Scientist: The target is a globin domain-containing protein from Cytophagales.

Target sequence: MNSQEIELVRNSWANVLLHRDEAGNIFYKTLFGLSPEVRDLFKTDLKTQNQKLMSSITLIVTKLNKLDNIQQEVHFLAKRHLNYQVKPEYFDAFGQAFITMLATTFEKFDQWTPAMENAWLKVYRLVSEAMIEALD

Starting minibinder: SRRDALLESALEVADYYAQSGADKAEQIPGDSPEDREERLRIVDRGLAKAERYLENVLDEIEREEQ

The predicted pose of the binder on its target:
């Protein structure tokens, strides 16, 4: 990722954190609407799950300038969030819910752009590929 | 493991910094573009603190694993 893409992701993440409870509600509502069977994977309450989601993304954002050296952190996140019931095909629903959360948050202010979407898709693709590899 | 325990503890501290920034930003009244920009600046400072803390912990882990 280039410096402009990294800055777009970092600045937009600050915006999401300003509205973190609403963002979490959008994410989980979208995810469970896309894949109702995924609901069984969440053993703790959604408030706790949202805190883990937000802190995990903050860790990824911290490593944006070193994404080619993020594998150990992604393995930690995989162990923290994934169990044997998580299947690779669920990552399509996770990604769609994640992008919907961002788009919905920023479209309220006419601030969702193709450049922001492309930058976040690059982050999600790299992280999700590494998480799927960690399932092996 | 020691790495996982350190990262888990660090994520809790980083979340505290980010949440503290969000809480302070919510105390700023008003609906103007300037009010929104001030709220975002406050959240960004909290995020920057969280990022610096995480970077320090990650650097420490790397030093210990050499």
């Amino acid at each position: 990722m280039n410096s402009q893409e990294i800055e777009l992701v970092r600045n937009s993440w600050a915006n999401v954190l300003l509205h973190r409870d609403e963002a979490g509600n959008i994410f989980y509502k979208t995810l469970f609407g896309l894949s109702p069977e995924v609901r069984d994977l969440f053993k703790t309450d959604l408030k706790t799950q949202n805190q883990k989601l937000m802190s995990s993304i903050t860790l990824i954002v911290t490593k944006l300038n070193k994404l080619d050296n993020i594998q150990q952190e992604v393995h930690f996140l995989a162990k923290r969030h994934l169990n044997y019931q998580v299947k690779p095909e669920y990552f399509d629903a996770f990604g769609q819910a994640f992008i919907t959360m961002l788009a919905t948050t920023f479209e309220k202010f006419d601030q969702w752009t193709p450049a922001m979407e492309n930058a976040w898709l690059k982050v999600y693709r790299l992280v999700s590929e590494a998480m799927i590899e960690a399932l092996d | 493991s020691r790495r996982d325990a350190l990262l888990e503890s660090a994520l809790e501290v980083a979340d505290y910094y980010a949440q503290s920034g969000a809480d302070k930003a919510e105390q700023i009244p008003g609906d103007s573009p300037e009010d929104r920009e001030e709220r975002l600046r406050i959240v960004d400072r909290g995020l920057a603190k969280a990022e610096r803390y995480l970077e320090n912990v990650l650097d420490e882990i790397e030093r210990e694993e050499q």

Every structure and binding effect here is computed rather than measured. What does A48L/L58F do in the binder's second helix?

Colleague: Predicted binding is weaker. Originally, binder A48 grazes target R10, and binder L58 rests against target K63 and E73. The mutant cannot be placed reliably. Added bulk may crowd the interface, but neither substitution can be singled out.

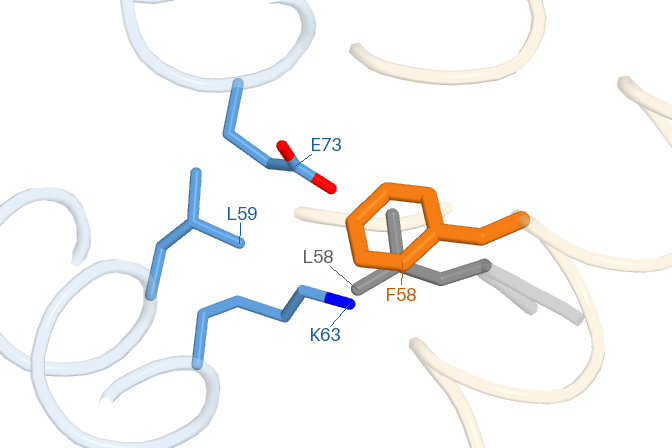
L58F near target L59, K63 and E73, with the old side chain gray, the new one orange and target residues blue. The close-ups each come from a single predicted structure, whose polar contacts are dashed; only those that persist from model to model count as bonds in the text.

Scientist: What about A48K alone?

Colleague: It is disfavored relative to the starting design, and its placement is also uncertain. Lysine would put a long, positive side chain beside target R10, so repulsion or crowding is plausible.

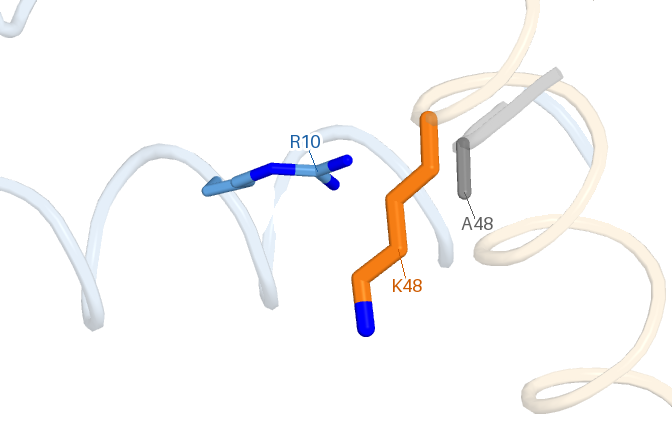
A48K beside target R10.

Scientist: And E51I, one turn along?

Colleague: Predicted binding is far stronger, making this the running best. The glutamate's salt bridge to target R10 goes, but isoleucine still lies against target R10 and T62. The site seems to suit a hydrophobic group that meets arginine's carbon stem and threonine's methyl without burying a charge.

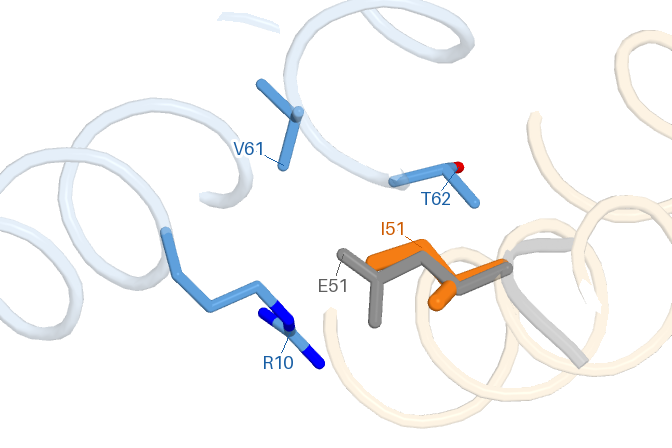
E51I with target R10, V61 and T62.

Scientist: Keeping that, what does R3K/L54F do?

Colleague: The modelled interaction gets much weaker. In the first helix, lysine keeps arginine's hydrogen bond to target Q72 but loses the salt bridge to target E73. Phenylalanine meets target T58, L59 and T62, as leucine does. The lost bridge may matter, though this pair doesn't isolate it.

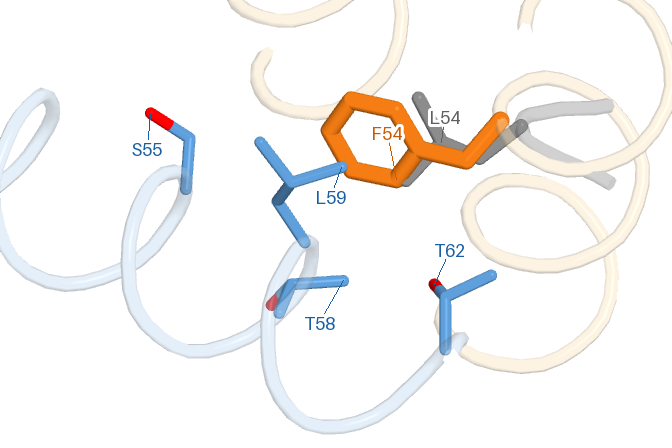
L54F with target S55, T58, L59 and T62.

Scientist: How does Q19H/E62K fare?

Colleague: The predicted effect is negative. Histidine preserves glutamine's hydrogen bond to target R20 and also leans against it, while binder D15 loses its salt bridge there, a possible cause. Binder position 62 makes no lasting contact in either form.

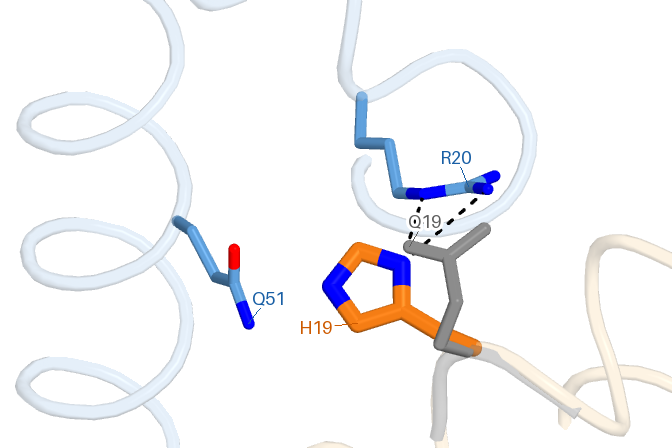
Q19H near target R20 and Q51.

Scientist: What happens with L7W/L58T?

Colleague: It is expected to be a much weaker binder. Binder L7 normally meets target F76, and binder L58 meets target K63 and E73. With no dependable bound structure, I can only suggest that tryptophan is too bulky or threonine too short.

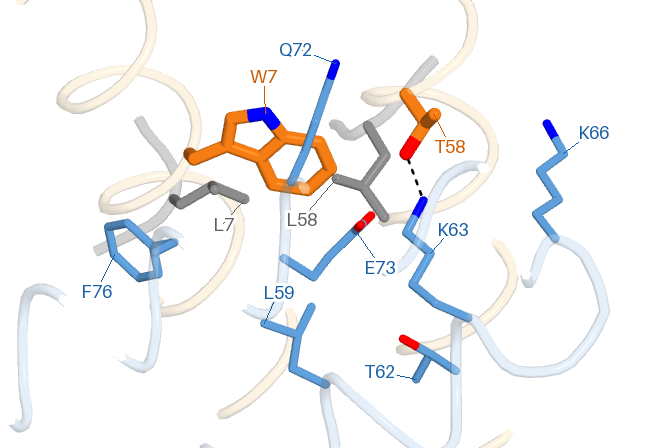
L58T and L7W with target residues including K63, E73 and F76.

Scientist: And R3Q/D4G, near the binder's N-terminus?

Colleague: The calculation strongly disfavors it, and finds no reliable placement. The original residues form salt bridges with target E73 and K79, respectively, which neutral replacements cannot do. Glycine may also loosen the helix.

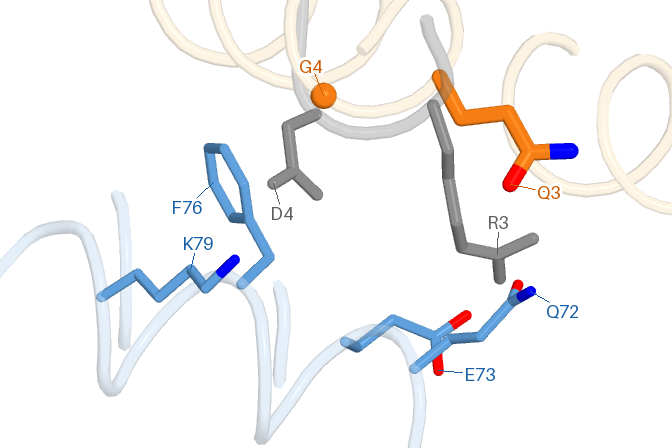
R3Q and D4G with target Q72, E73, F76 and K79.

Scientist: What does G21A/E55Q give?

Colleague: The predicted effect is positive, and both join the running best. The contacts don't explain it: binder position 21 has no steady partner, and position 55 only brushes target T62, before and after. Alanine might stabilize the first helix.

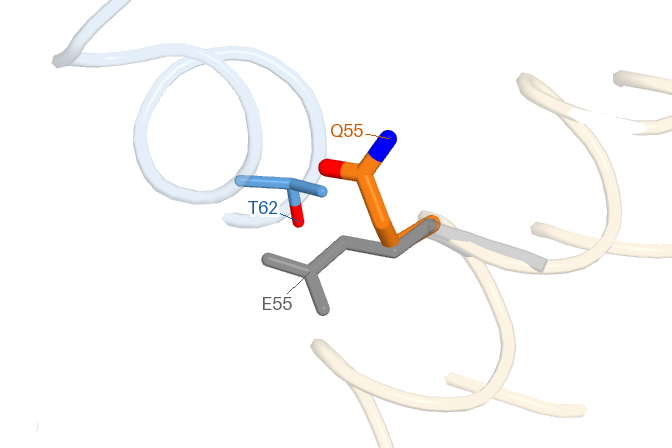
E55Q beside target T62.

Scientist: How about L40Q/L47D in the second helix?

Colleague: Predicted binding is far weaker. Binder L40 lies against target A14 and N15, while binder L47 nestles among target R10, W13, A14 and L17. The mutant has no trustworthy bound structure. Burying aspartate in that largely nonpolar patch is probably costly, though glutamine may contribute.

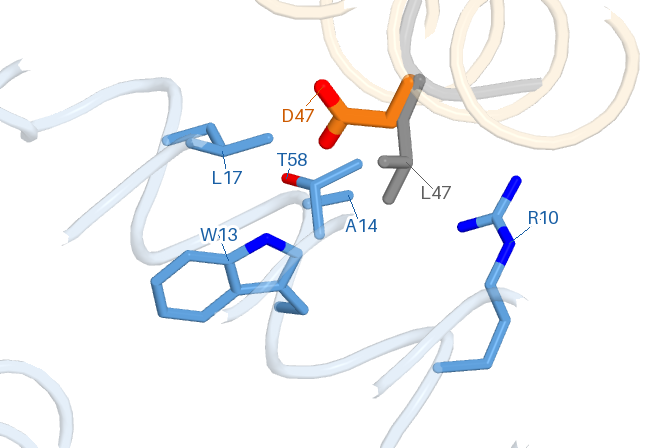
L47D laid onto the earlier design's pose, with target R10, W13, A14, L17 and T58.

Scientist: And A18N/E26K in the first?

Colleague: The modelled interaction gets stronger, so this becomes the running best. Where alanine only skims target L17 and R20, asparagine rests on L17 and hydrogen-bonds to target T58. Lysine just reaches target L18, whereas glutamate has no steady partner. Some packing is lost elsewhere. Asparagine's new contacts could explain the gain, but its share isn't isolated.

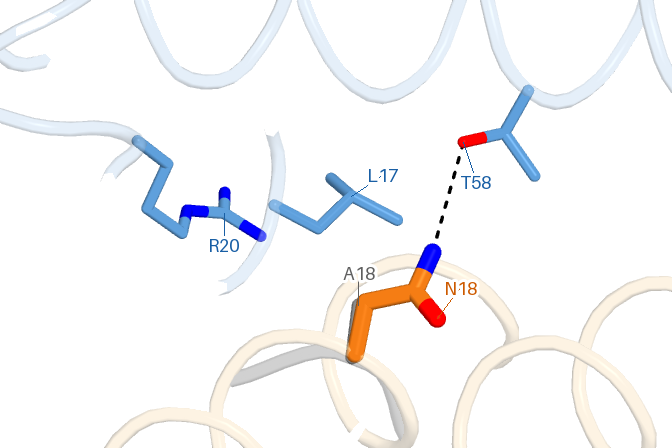
A18N with target L17, R20 and T58.

Scientist: What does I51F do on that background?

Colleague: It is expected to be a weaker binder. The ring keeps target T62 but trades R10 for T58 and V61. Meanwhile, binder N18 and Q19 lose their hydrogen bonds to target T58 and R20, suggesting that the larger side chain disturbs the neighboring helix's fit.

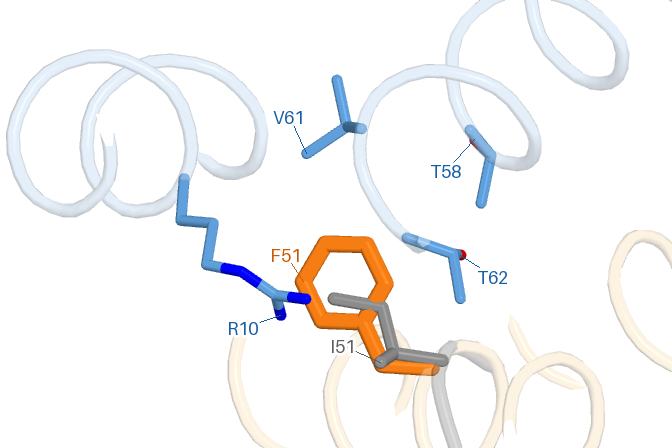
I51F with target R10, T58, V61 and T62.

Scientist: And L54F by itself?

Colleague: Predicted binding is weaker. Phenylalanine keeps leucine's contacts with target T58 and T62 and adds target L59, but binder L11 loses touch with that same residue. The ring may simply displace useful packing.

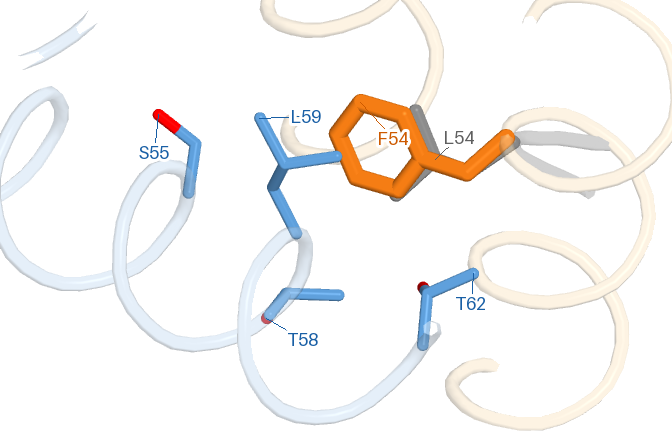
L54F among target S55, T58, L59 and T62.

Scientist: What about A25K?

Colleague: The predicted effect is strongly negative. This first-helix alanine sits just within reach of target L18, and the mutant cannot be positioned confidently. There may be no room for a long, charged side chain beside that leucine.

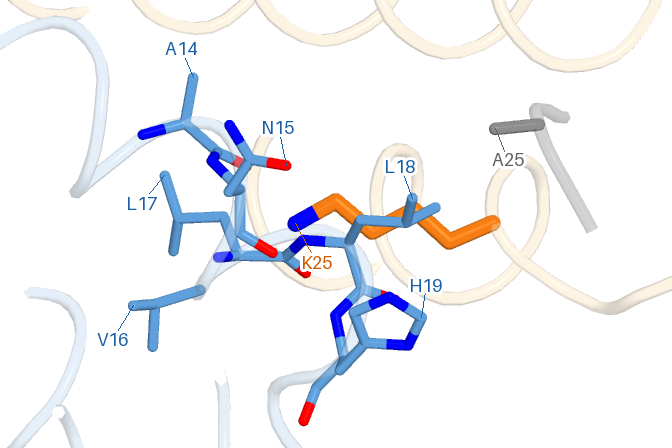
A25K laid onto the earlier design's pose, with target A14 through H19.

Scientist: How does D15N/L47V compare?

Colleague: It is disfavored by the calculation. Asparagine reduces the salt bridge with target R20 to a hydrogen bond, and binder Q19 lets go of that arginine. Valine retains target A14 and L17 but no longer reaches R10 or W13. Either loss could be responsible.

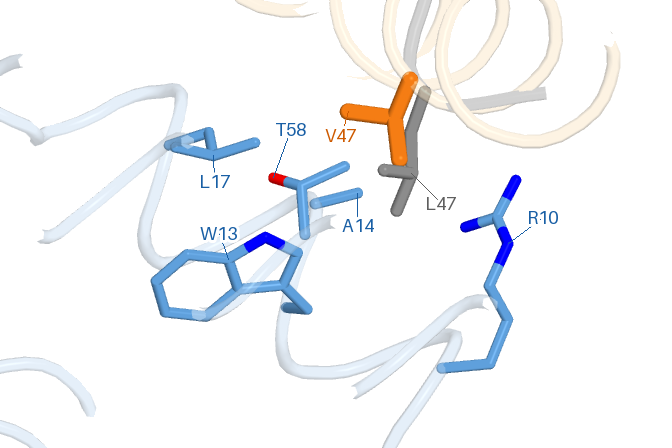
L47V with target R10, W13, A14, L17 and T58.

Scientist: And L40I/L47H?

Colleague: The modelled interaction gets far weaker. Isoleucine nearly loses target N15, while histidine keeps target R10, W13 and A14 but misses L17. Binder N18 also loses its hydrogen bond, despite new packing elsewhere. A polar ring may suit this patch poorly, although both substitutions could matter.

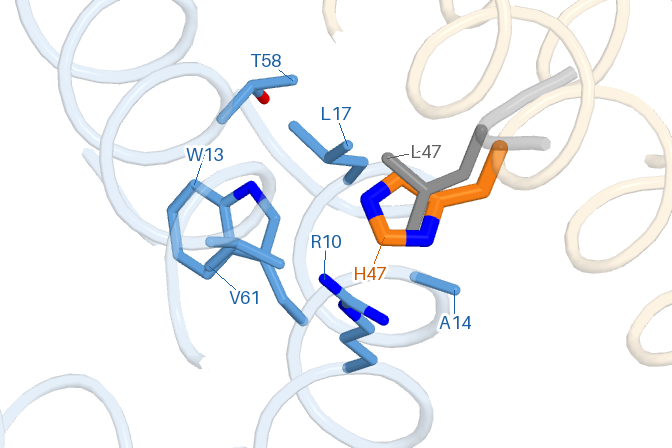
L47H with target residues including R10, W13, A14 and L17.

Scientist: What does L54V do?

Colleague: Predicted binding is about the same, so the running best keeps leucine. Valine holds target T62 but gives up T58, while binder Q55 settles against target T62, perhaps compensating. This position seems to tolerate shrinking better than enlargement.

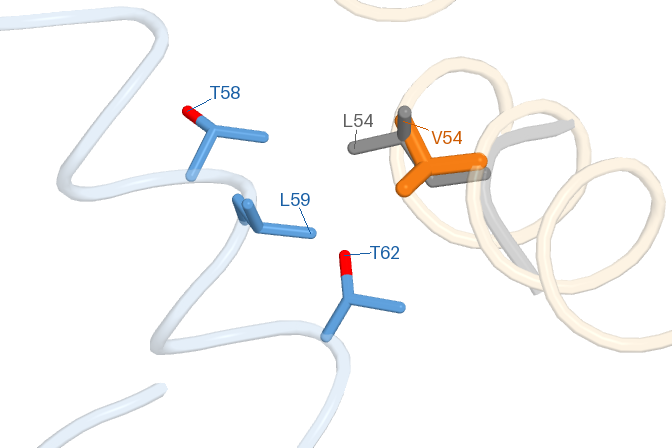
L54V with target T58, L59 and T62.

Scientist: And Q55H?

Colleague: The predicted effect is roughly neutral, and glutamine stays. Histidine turns a glancing contact with target T62 into packing and a hydrogen bond to its backbone. That bond may merely repay the cost of displacing water.

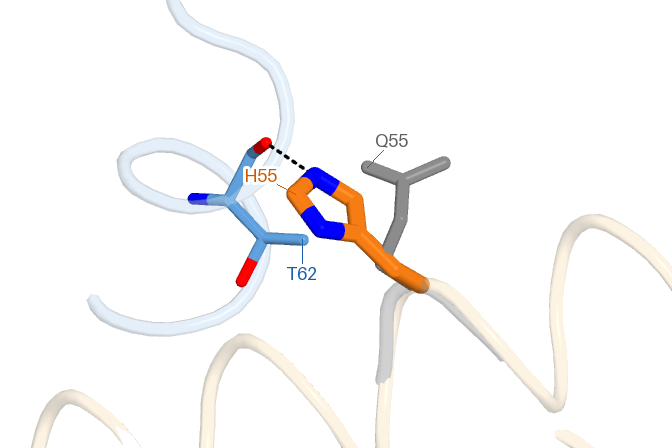
Q55H beside target T62.

Scientist: Which design comes out best overall?

Colleague: The one carrying A18N/G21A/E26K/E51I/E55Q. Its predicted binding is far stronger than the starting design's, and its interface is modelled with confidence.

Its sequence: SRRDALLESALEVADYYNQSAADKAKQIPGDSPEDREERLRIVDRGLAKAIRYLQNVLDEIEREEQ

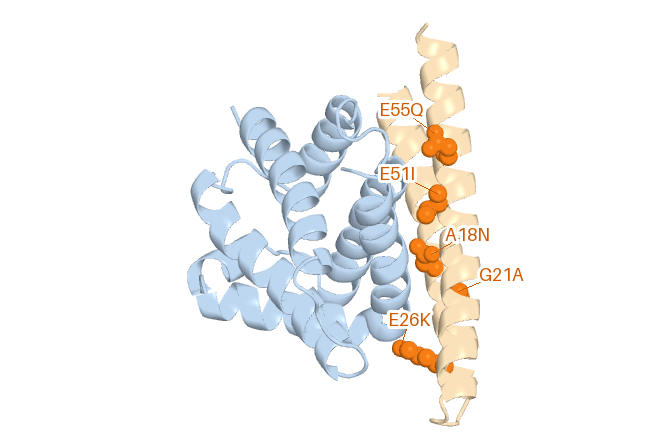
The whole final complex, with the target pale blue, the binder pale orange and side chains that differ from the start as orange spheres.

Scientist: So what does this target want from a binder?

Colleague: The predictions favor medium-sized aliphatic side chains along the interface. The clearest case is binder I51 against target R10 and T62, which outperforms both glutamate and phenylalanine. Binder L47 fills the patch around target W13, A14 and L17, binder L7 and L11 cover target F76, and binder L54 and L58 extend the packing across target T58, T62 and K63.

Around these, the favored design has complementary charges: binder R3, D4, E8, D15 and D44 pair with target E73, K79, R80, R20 and R10, respectively. Binder N18 and Q19 add hydrogen bonds to target T58 and R20.

On the binder, the predictions argue against phenylalanine at 51 or 54 and lysine in place of the small alanines at 25 or 48. They also favor keeping binder L47 and the first helix's salt bridges, though that evidence comes from paired substitutions.